# Substitutions in a nanobody against nematode cysteine-rich protein 1

Target, cysteine-rich protein 1 from Nematoda: MPNCPKCNKPVYFAERKVSMGKDWHASCLRCFNEPCGKVLTPGGHSEHNGLPYCNLCYRALFGPKGYGHGGTESHTFHGGKTG

Starting nanobody (VHH): QVQLVESGGGSVQAGGSLRLSCAASGNTYSIWVYGWFRQAPGKEREGVAALRTWGGRTYYADSVKGRFTVSLDNAKNTVYLQMNSLKPEDTALYYCAASDEGSFLRRLSESFYDYWGQGTQVTVSA

In silico complex, binder last:
């Protein structure tokens, strides 16, 4: 039984949310950005380097200023962009 | 629900060390922030240290920075407060607190935390 990526504990059926190919507790699938931390809905959020972000925080962190390295920088998004 | 039980308090002379433990039970996967608070006689309860359970982010009140360290053993659901270089003014009832809110902005605010232990007494003599 795969463990939740946030807490590394088993996810039982009643608590299960599937996102990014992993099983999460509902309370564990939250925006990784420390000032935010809002609960996320599978399919309704962004991902950066395997970590979940709400769409607003994703844009703020990895949008123009996060992309300000010219789009050819070494941290190209693995899941969404070809370099 | 979450229950918190503190232990490790006691009496020590100034300059000594103590390690407090806070055992969490119940729905512990929902906890996102642990906090340590203290209340000295005749004073308001104040935040001492906080830890975000994912990413390992910590924060300390200025009065304890460099002397206290908060840590988490996720496998044991136990939070520790290592207190070094203790001073008489560290004498207080120490509380463990937990929040299921994911934001770390209000980390030292009492109203941010929903779950509280009963406290463990720390007494530091001159």
């Amino acid at each position: 039984m795969p463990n939740c990526p946030k807490c590394n504990k088993p996810v039982y059926f009643a608590e299960r949310k599937v996102s990014m190919g992993k099983d999460w507790h509902a309370s564990c699938l939250r925006c990784f950005n420390e000032p935010c931390g809002k609960v996320l809905t599978p399919g309704g959020h962004s991902e950066h380097n395997g970590l979940p972000y709400c769409n607003l925080c994703y844009r703020a962190l990895f949008g123009p200023k996060g992309y300000g390295h010219g789009g050819t920088e070494s941290h190209t998004f693995h899941g969404g962009k070809t370099g | 629900q979450v229950q918190l039980v503190e232990s490790g308090g006691g009496s020590v002379q100034a300059g000594g060390s103590l390690r407090l433990s806070c055992a969490a039970s119940g729905n512990t996967y929902s906890i996102w922030v642990y906090g340590w608070f203290r209340q000295a006689p005749g004073k308001e309860r104040e935040g001492v240290a906080a830890l975000r359970t994912w990413g390992g982010r910590t924060y300390y009140a200025d009065s304890v920075k460099g002397r206290f360290t908060v840590s988490l053993d996720n496998a044991k659901n136990t939070v520790y407060l290592q207190m070094n270089s203790l001073k008489p003014e560290d004498t207080a009832l120490y509380y463990c607190a937990a929040s299921d809110e994911g934001s770390f902005l209000r980390r030292l605010s009492e109203s941010f935390y929903d779950y509280w232990g009963q406290g463990t007494q720390v007494t530091v003599s001159a």

The site lay mostly in two target loops, Pro5 to Lys9 and Arg30 to Gly37. The binder's CDR1 met the region around target Lys6, CDR2 reached a hydrophobic patch around Phe32, and CDR3 ran along the second loop. Numbering is sequential along each chain and follows no antibody scheme.

All structures and binding outcomes here came from computation, not experiment. Each candidate was made from the running best and compared with it.

## The hydrophobic patch and the Arg30–Gly37 loop

For W54V/F104L, predicted affinity was far lower than for the starting design. Binder Trp54 had rested against target Lys6, Trp24, Phe32, Leu51 and Pro52, and binder Phe104 against target Glu34. Smaller aliphatic side chains probably covered these surfaces less well, but no reliable complex was obtained.

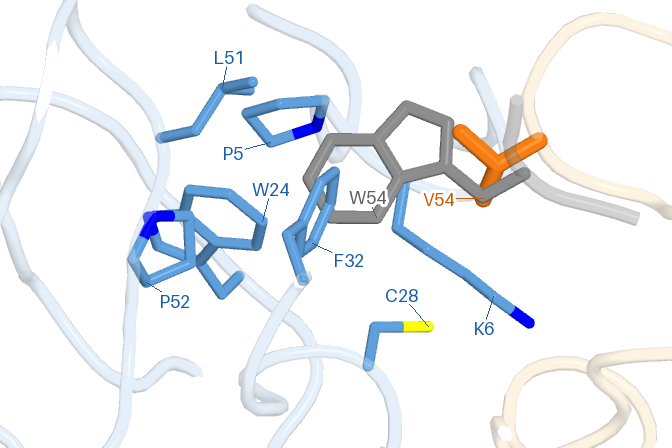
W54V is shown with the old side chain in gray, the new one in orange and target residues, including Lys6, Trp24, Phe32 and Leu51, in blue. Here and below, any dashes link polar atoms that lie close in one sampled model; the discussion ignores those that don't recur across predictions.

G55L/S103Q was predicted to diminish binding greatly. Binder Gly55 had grazed target Phe32, while binder Ser103 had hydrogen-bonded to the backbone of target Pro35. Leucine may have crowded CDR2, or glutamine may have been too long to keep that bond; their placement was uncertain.

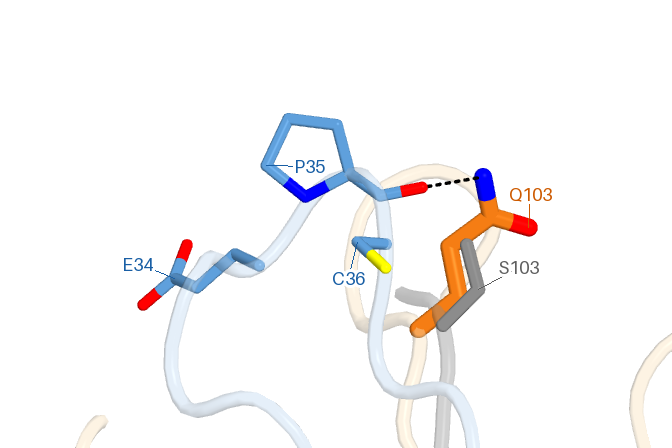
S103Q is shown beside target Glu34, Pro35 and Cys36.

With T28D/G102D, predicted affinity decreased sharply, and the binding mode was unresolved. Binder Thr28 had made only slight contact with target Lys9, as had binder Gly102 with target Arg30, Glu34, Cys36 and Gly37. Such light contacts explained little, although glycine can allow a close approach or a backbone turn that other residues cannot.

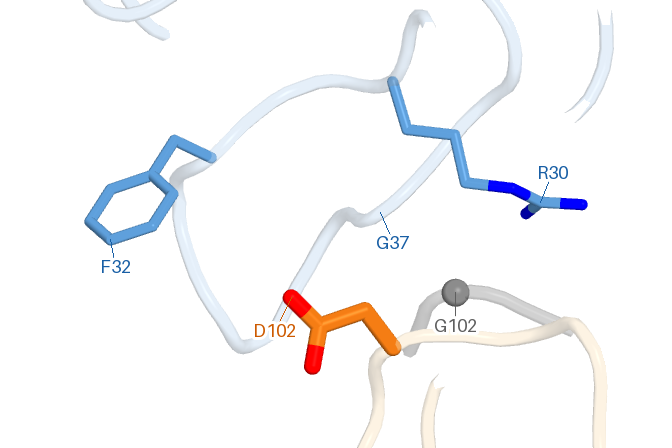
G102D is shown near target Arg30, Phe32 and Gly37.

R52M/G102H was predicted to be highly damaging. Binder Arg52 had hydrogen-bonded to the backbone of target Phe32 and lain against Glu34. Methionine cannot donate that bond, and histidine added bulk beside the same target loop. Either could explain why the candidate could not be placed reliably.

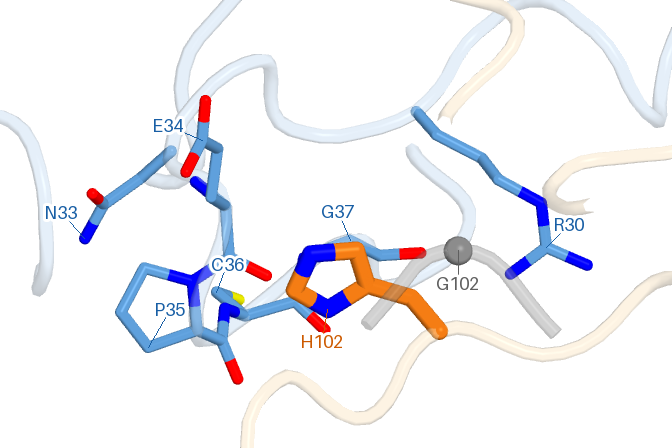
G102H is overlaid on the earlier design's pose, beside target Arg30 and Asn33 to Gly37.

Predicted binding was much weaker for R57H/G102P, which gave no dependable structure. The pair removed the binder arginine that had formed a salt bridge with target Glu34. It also replaced the most flexible residue with the most constrained, possibly distorting CDR3.

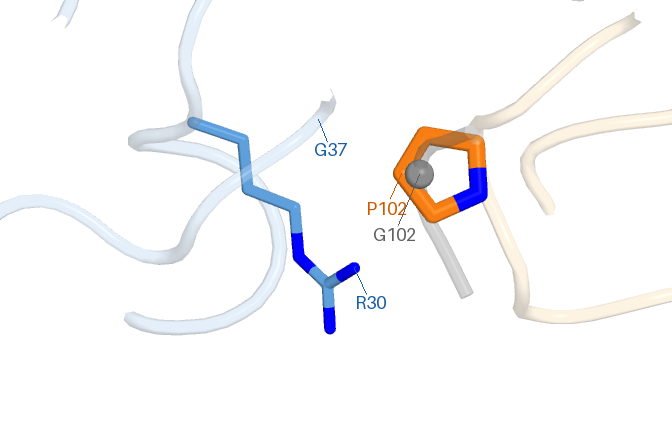
G102P is shown with target Arg30 and Gly37.

## Contacts around target Lys6, Arg30 and Glu34

I31W/W32I lowered predicted affinity substantially. Binder Ile31 had bonded to target Lys6 through its backbone, while binder Trp32 had covered target Lys6, Cys28 and Arg30 and hydrogen-bonded to the Ser27 backbone. The new contacts were uncertain, but a tryptophan moved along by one position presumably could not do the same work.

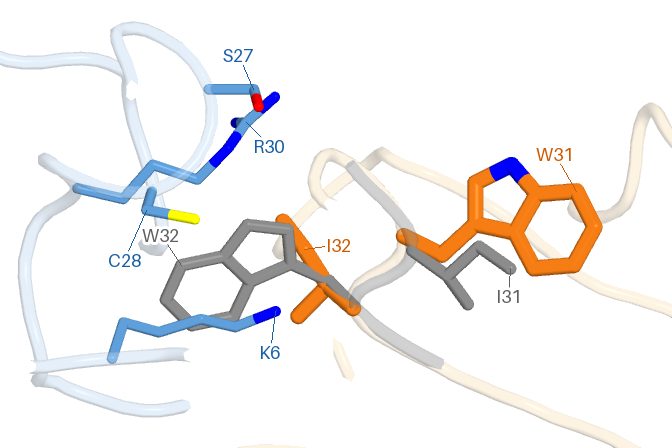
I31W/W32I is overlaid on the earlier design's pose, with target Lys6, Ser27, Cys28 and Arg30.

R57S/D100N was predicted to boost binding and became the running best. Binder Ser57 hydrogen-bonded to target Glu34 in place of arginine's salt bridge and packing, and binder Asn100 kept the backbone hydrogen bond to target Arg30. The salt bridge was thus dispensable in this pairing. The contacts did not explain the gain, and neither substitution could be credited alone.

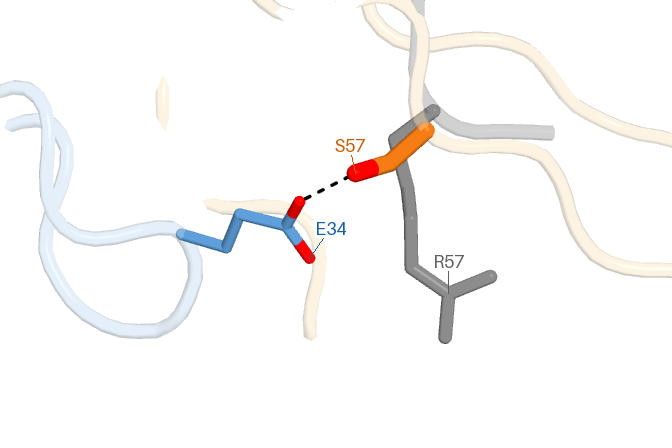
R57S is shown next to target Glu34.

On that new background, R52K/N100Y gave far weaker predicted binding and no trustworthy complex. In the running best, binder Arg52 bonded to the backbones of both target Cys31 and Phe32. Lysine keeps the charge but lacks arginine's broad, planar set of hydrogen-bond donors. Tyrosine may also have displaced the binder backbone at position 100 from target Arg30.

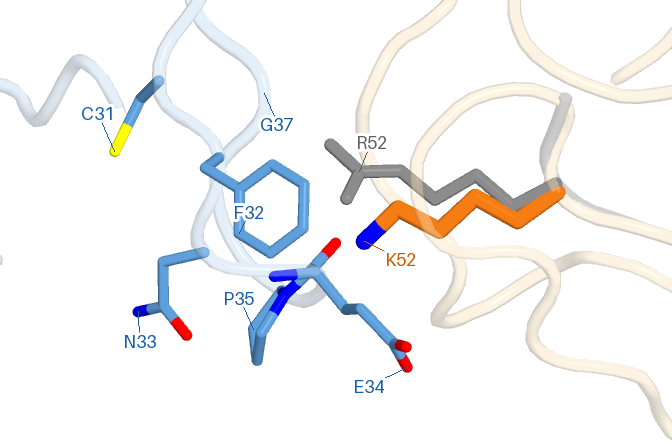
R52K is superimposed on the earlier design's pose, near target Cys31, Phe32 and Glu34.

Predicted affinity fell steeply with I31Q/G55R, leaving the binder's placement in doubt. Because binder Ile31 had bonded to target Lys6 through its backbone, that contact did not obviously require isoleucine. Arginine at binder position 55, like leucine earlier, may have been too large for the space beside target Phe32.

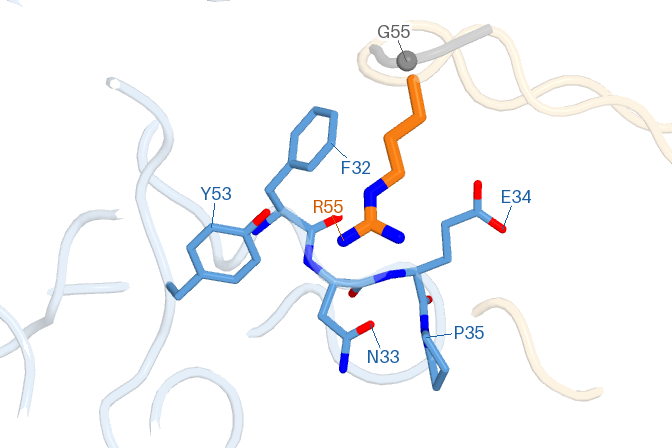
G55R is laid onto the earlier design's pose, near target Phe32 to Pro35 and Tyr53.

W32F/L105Q was predicted to weaken binding severely. Phenylalanine lacks the ring NH with which binder Trp32 could bond to target Ser27, and glutamine is a more polar partner for target Pro35 than binder Leu105 had been. Both were plausible causes, though no reliable model showed the new contacts.

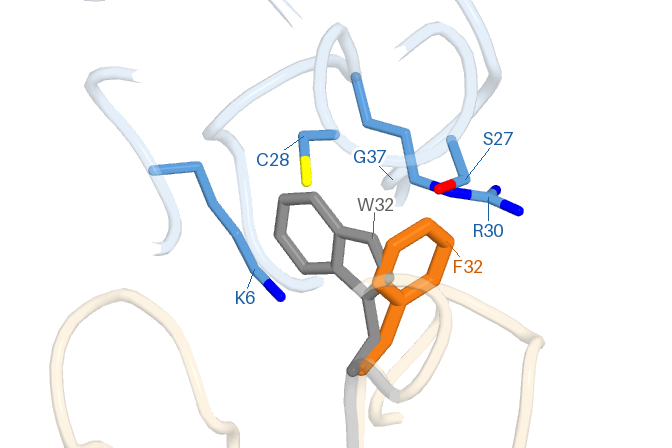
W32F is overlaid on the earlier design's pose, among target Lys6, Ser27, Cys28 and Arg30.

## The Phe32 patch and the surface beside Gly37

For W54Y/G102Q, predicted affinity was much lower, and the complex was poorly defined. Tyrosine offered a smaller ring to the target patch that binder Trp54 had covered, while glutamine added a side chain where binder Gly102 had skirted the target loop. This candidate alone could not separate the two effects.

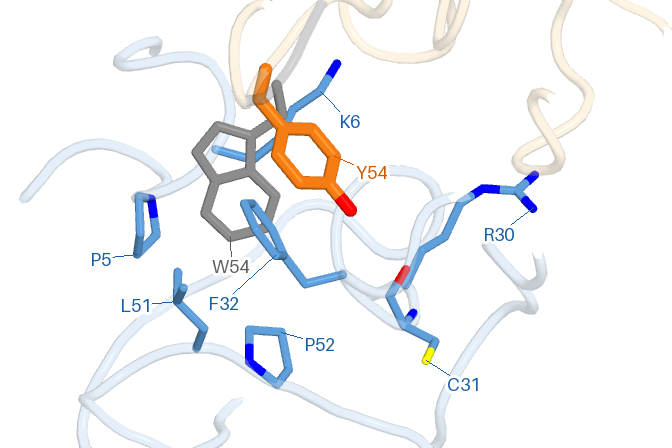
W54Y is superimposed on the earlier design's pose, near target Pro5, Lys6, Phe32 and Leu51.

E101D/G102R caused a large decrease in predicted affinity, with no clear binding mode. Binder Glu101 had only brushed target Arg30, and aspartate preserved its charge. Arginine at binder position 102 might have repelled target Arg30, but acidic and neutral replacements had also appeared in poor candidates, so a need for glycine's size or flexibility was the simpler inference.

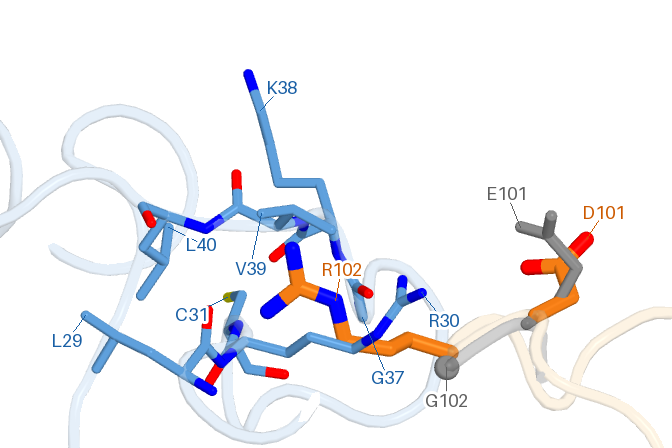
E101D/G102R is laid onto the earlier design's pose, beside target Arg30, Cys31, Gly37 and Lys38.

## The His25 edge and the rest of the binding face

Y29S/W54Y gave far higher predicted affinity and became the running best, retaining R57S/D100N. Binder Ser29 kept tyrosine's backbone bond to target Lys6 and its packing against Cys7 and His25, so those contacts did not need a ring. Binder Tyr54 still covered target Lys6, Trp24, Phe32 and Leu51, but exchanged Pro52 for Pro5.

The smaller side chains may have let both binder loops settle better around target Lys6, although their contributions were not isolated. The result also suggested that G102Q had been the liability in W54Y/G102Q, unless Tyr54 depended on Ser29.

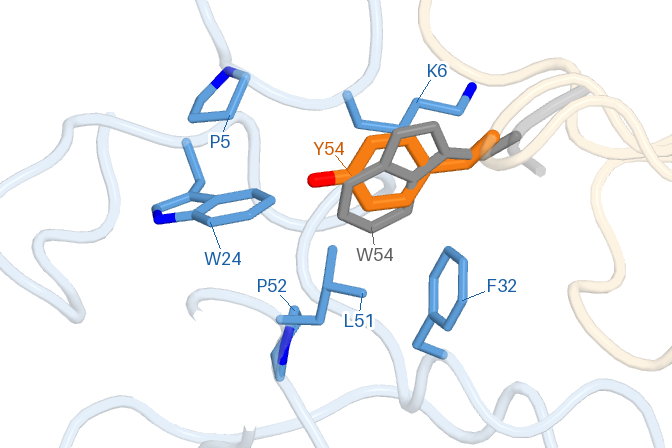
W54Y is shown against target Pro5, Lys6, Trp24, Phe32, Leu51 and Pro52.

S29Y/S57R, which restored two starting residues, made predicted binding far weaker. Binder Tyr29 contacted the same target residues as serine, and binder Arg57 regained its packing and salt bridge with target Glu34. The contacts did not account for the loss, which showed that adding a salt bridge need not improve a prediction.

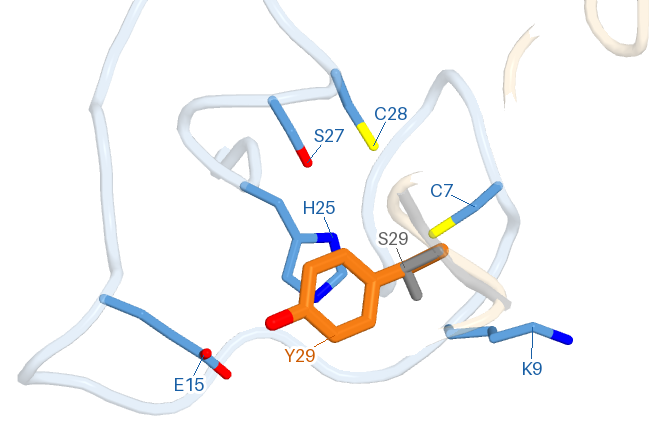
S29Y is shown near target Cys7, Lys9 and His25.

S29D/W32F was predicted to be strongly damaging and yielded no credible complex. Aspartate placed a charge where binder Ser29 had sat against target Cys7 and His25, perhaps at a cost in desolvation. Phenylalanine again removed the binder's hydrogen-bond donor to the backbone of target Ser27.

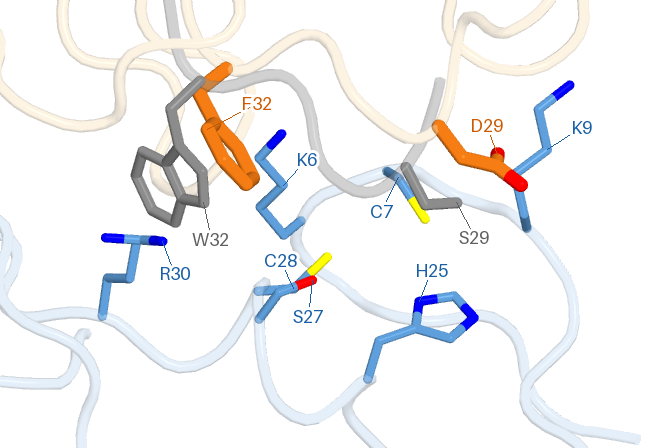
S29D/W32F is shown with target Lys6, Cys7, His25, Ser27 and Arg30.

With S29F/Y54F, predicted affinity dropped markedly, and the new contacts could not be established. Binder position 29 regained an aromatic ring near target His25, while position 54 lost its hydroxyl. No hydrogen bond to the target had been seen for that hydroxyl, so bulk at 29 was a plausible but unproven cause.

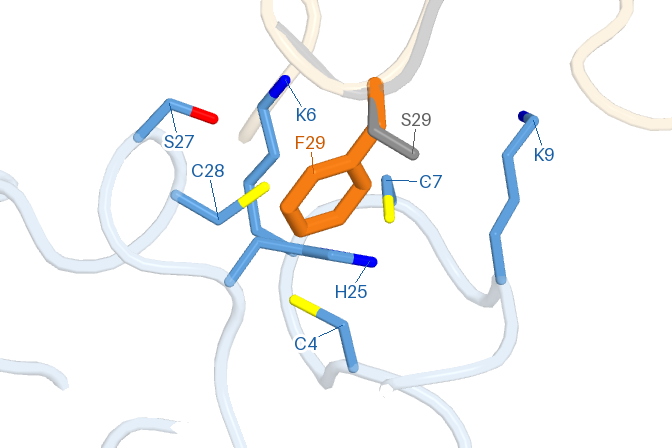
S29F is overlaid on the earlier design's pose, near target Lys6, Cys7 and His25.

N100W/F104L greatly diminished predicted binding and left the pose uncertain. Binder Asn100 and Phe104 had used their backbones to bond to target Arg30 and Glu34, respectively. A bulky residue at 100, or loss of the ring lying against Glu34, may have shifted CDR3 out of register.

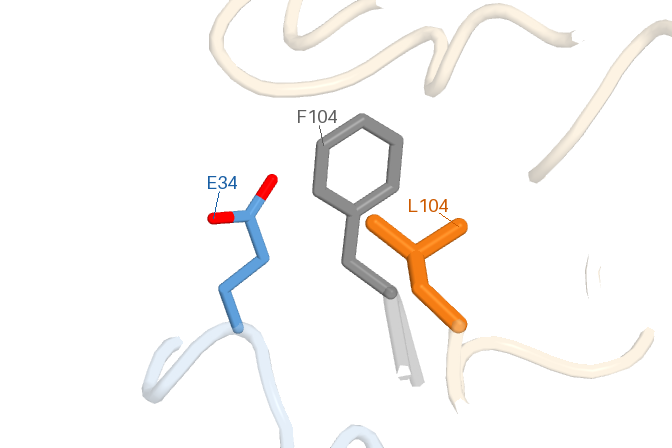
F104L is shown beside target Glu34.

Predicted affinity was far lower for Y54W/N100D, another pair of reversions. Binder Trp54 regained target Pro52 and lost Pro5, while binder Asp100 kept the backbone bond to target Arg30. The result favored Tyr54 and Asn100 as a pair, though the small contact changes did not explain its size.

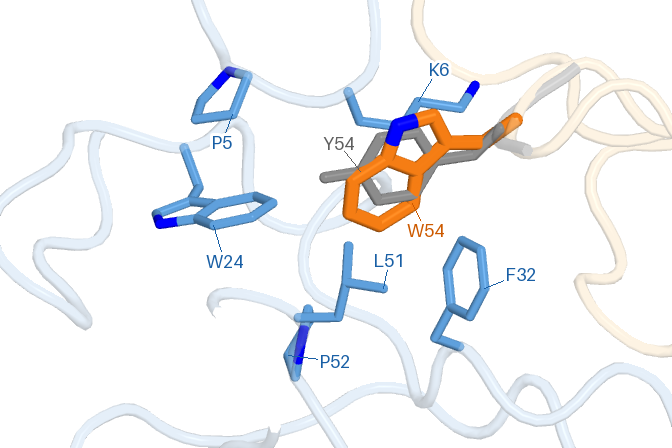
Y54W is shown against target Pro5, Lys6, Trp24, Phe32, Leu51 and Pro52.

## The whole interface

The best design carried Y29S/W54Y/R57S/D100N. Its predicted binding was far stronger than that of the starting design, and its interface was modelled with moderate confidence.

Final sequence: QVQLVESGGGSVQAGGSLRLSCAASGNTSSIWVYGWFRQAPGKEREGVAALRTYGGSTYYADSVKGRFTVSLDNAKNTVYLQMNSLKPEDTALYYCAASNEGSFLRRLSESFYDYWGQGTQVTVSA

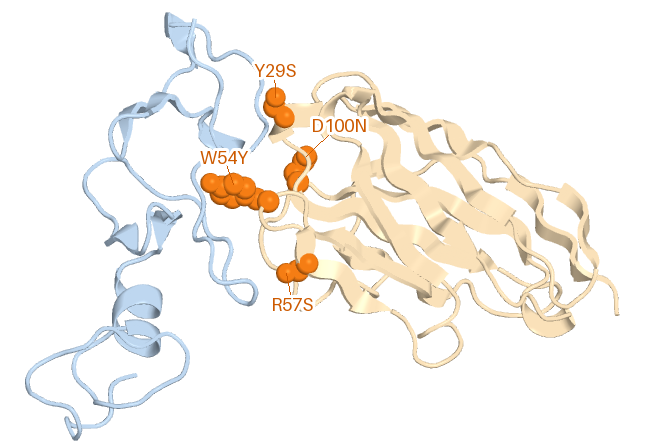
The final complex is shown with the target in pale blue, the binder in pale orange and the side chains of Y29S/W54Y/R57S/D100N as orange spheres.

The predictions favored a binder with two aromatic anchors: Trp32, which packed around target Cys28 and bonded to Ser27, and Tyr54, which covered the target's Trp24, Phe32 and Leu51 patch. Along the target's Arg30–Gly37 loop, they favored binder Arg52 and Ser103 as hydrogen-bond partners for the backbone, with hydrophobic Phe104 and Leu105 against target Glu34 and Pro35. Binder framework residues Asn74 and Asn77 bonded to target Cys7 and Lys9 but were never varied.

Small, neutral, polar side chains were preferred at binder positions 29, 57 and 100. The predictions argued against replacing Gly55 or Gly102, placing large rings at 29 or 100, or exchanging the aromatic anchors for aliphatic residues. Because every candidate carried two substitutions, each preference at a single position remained an inference.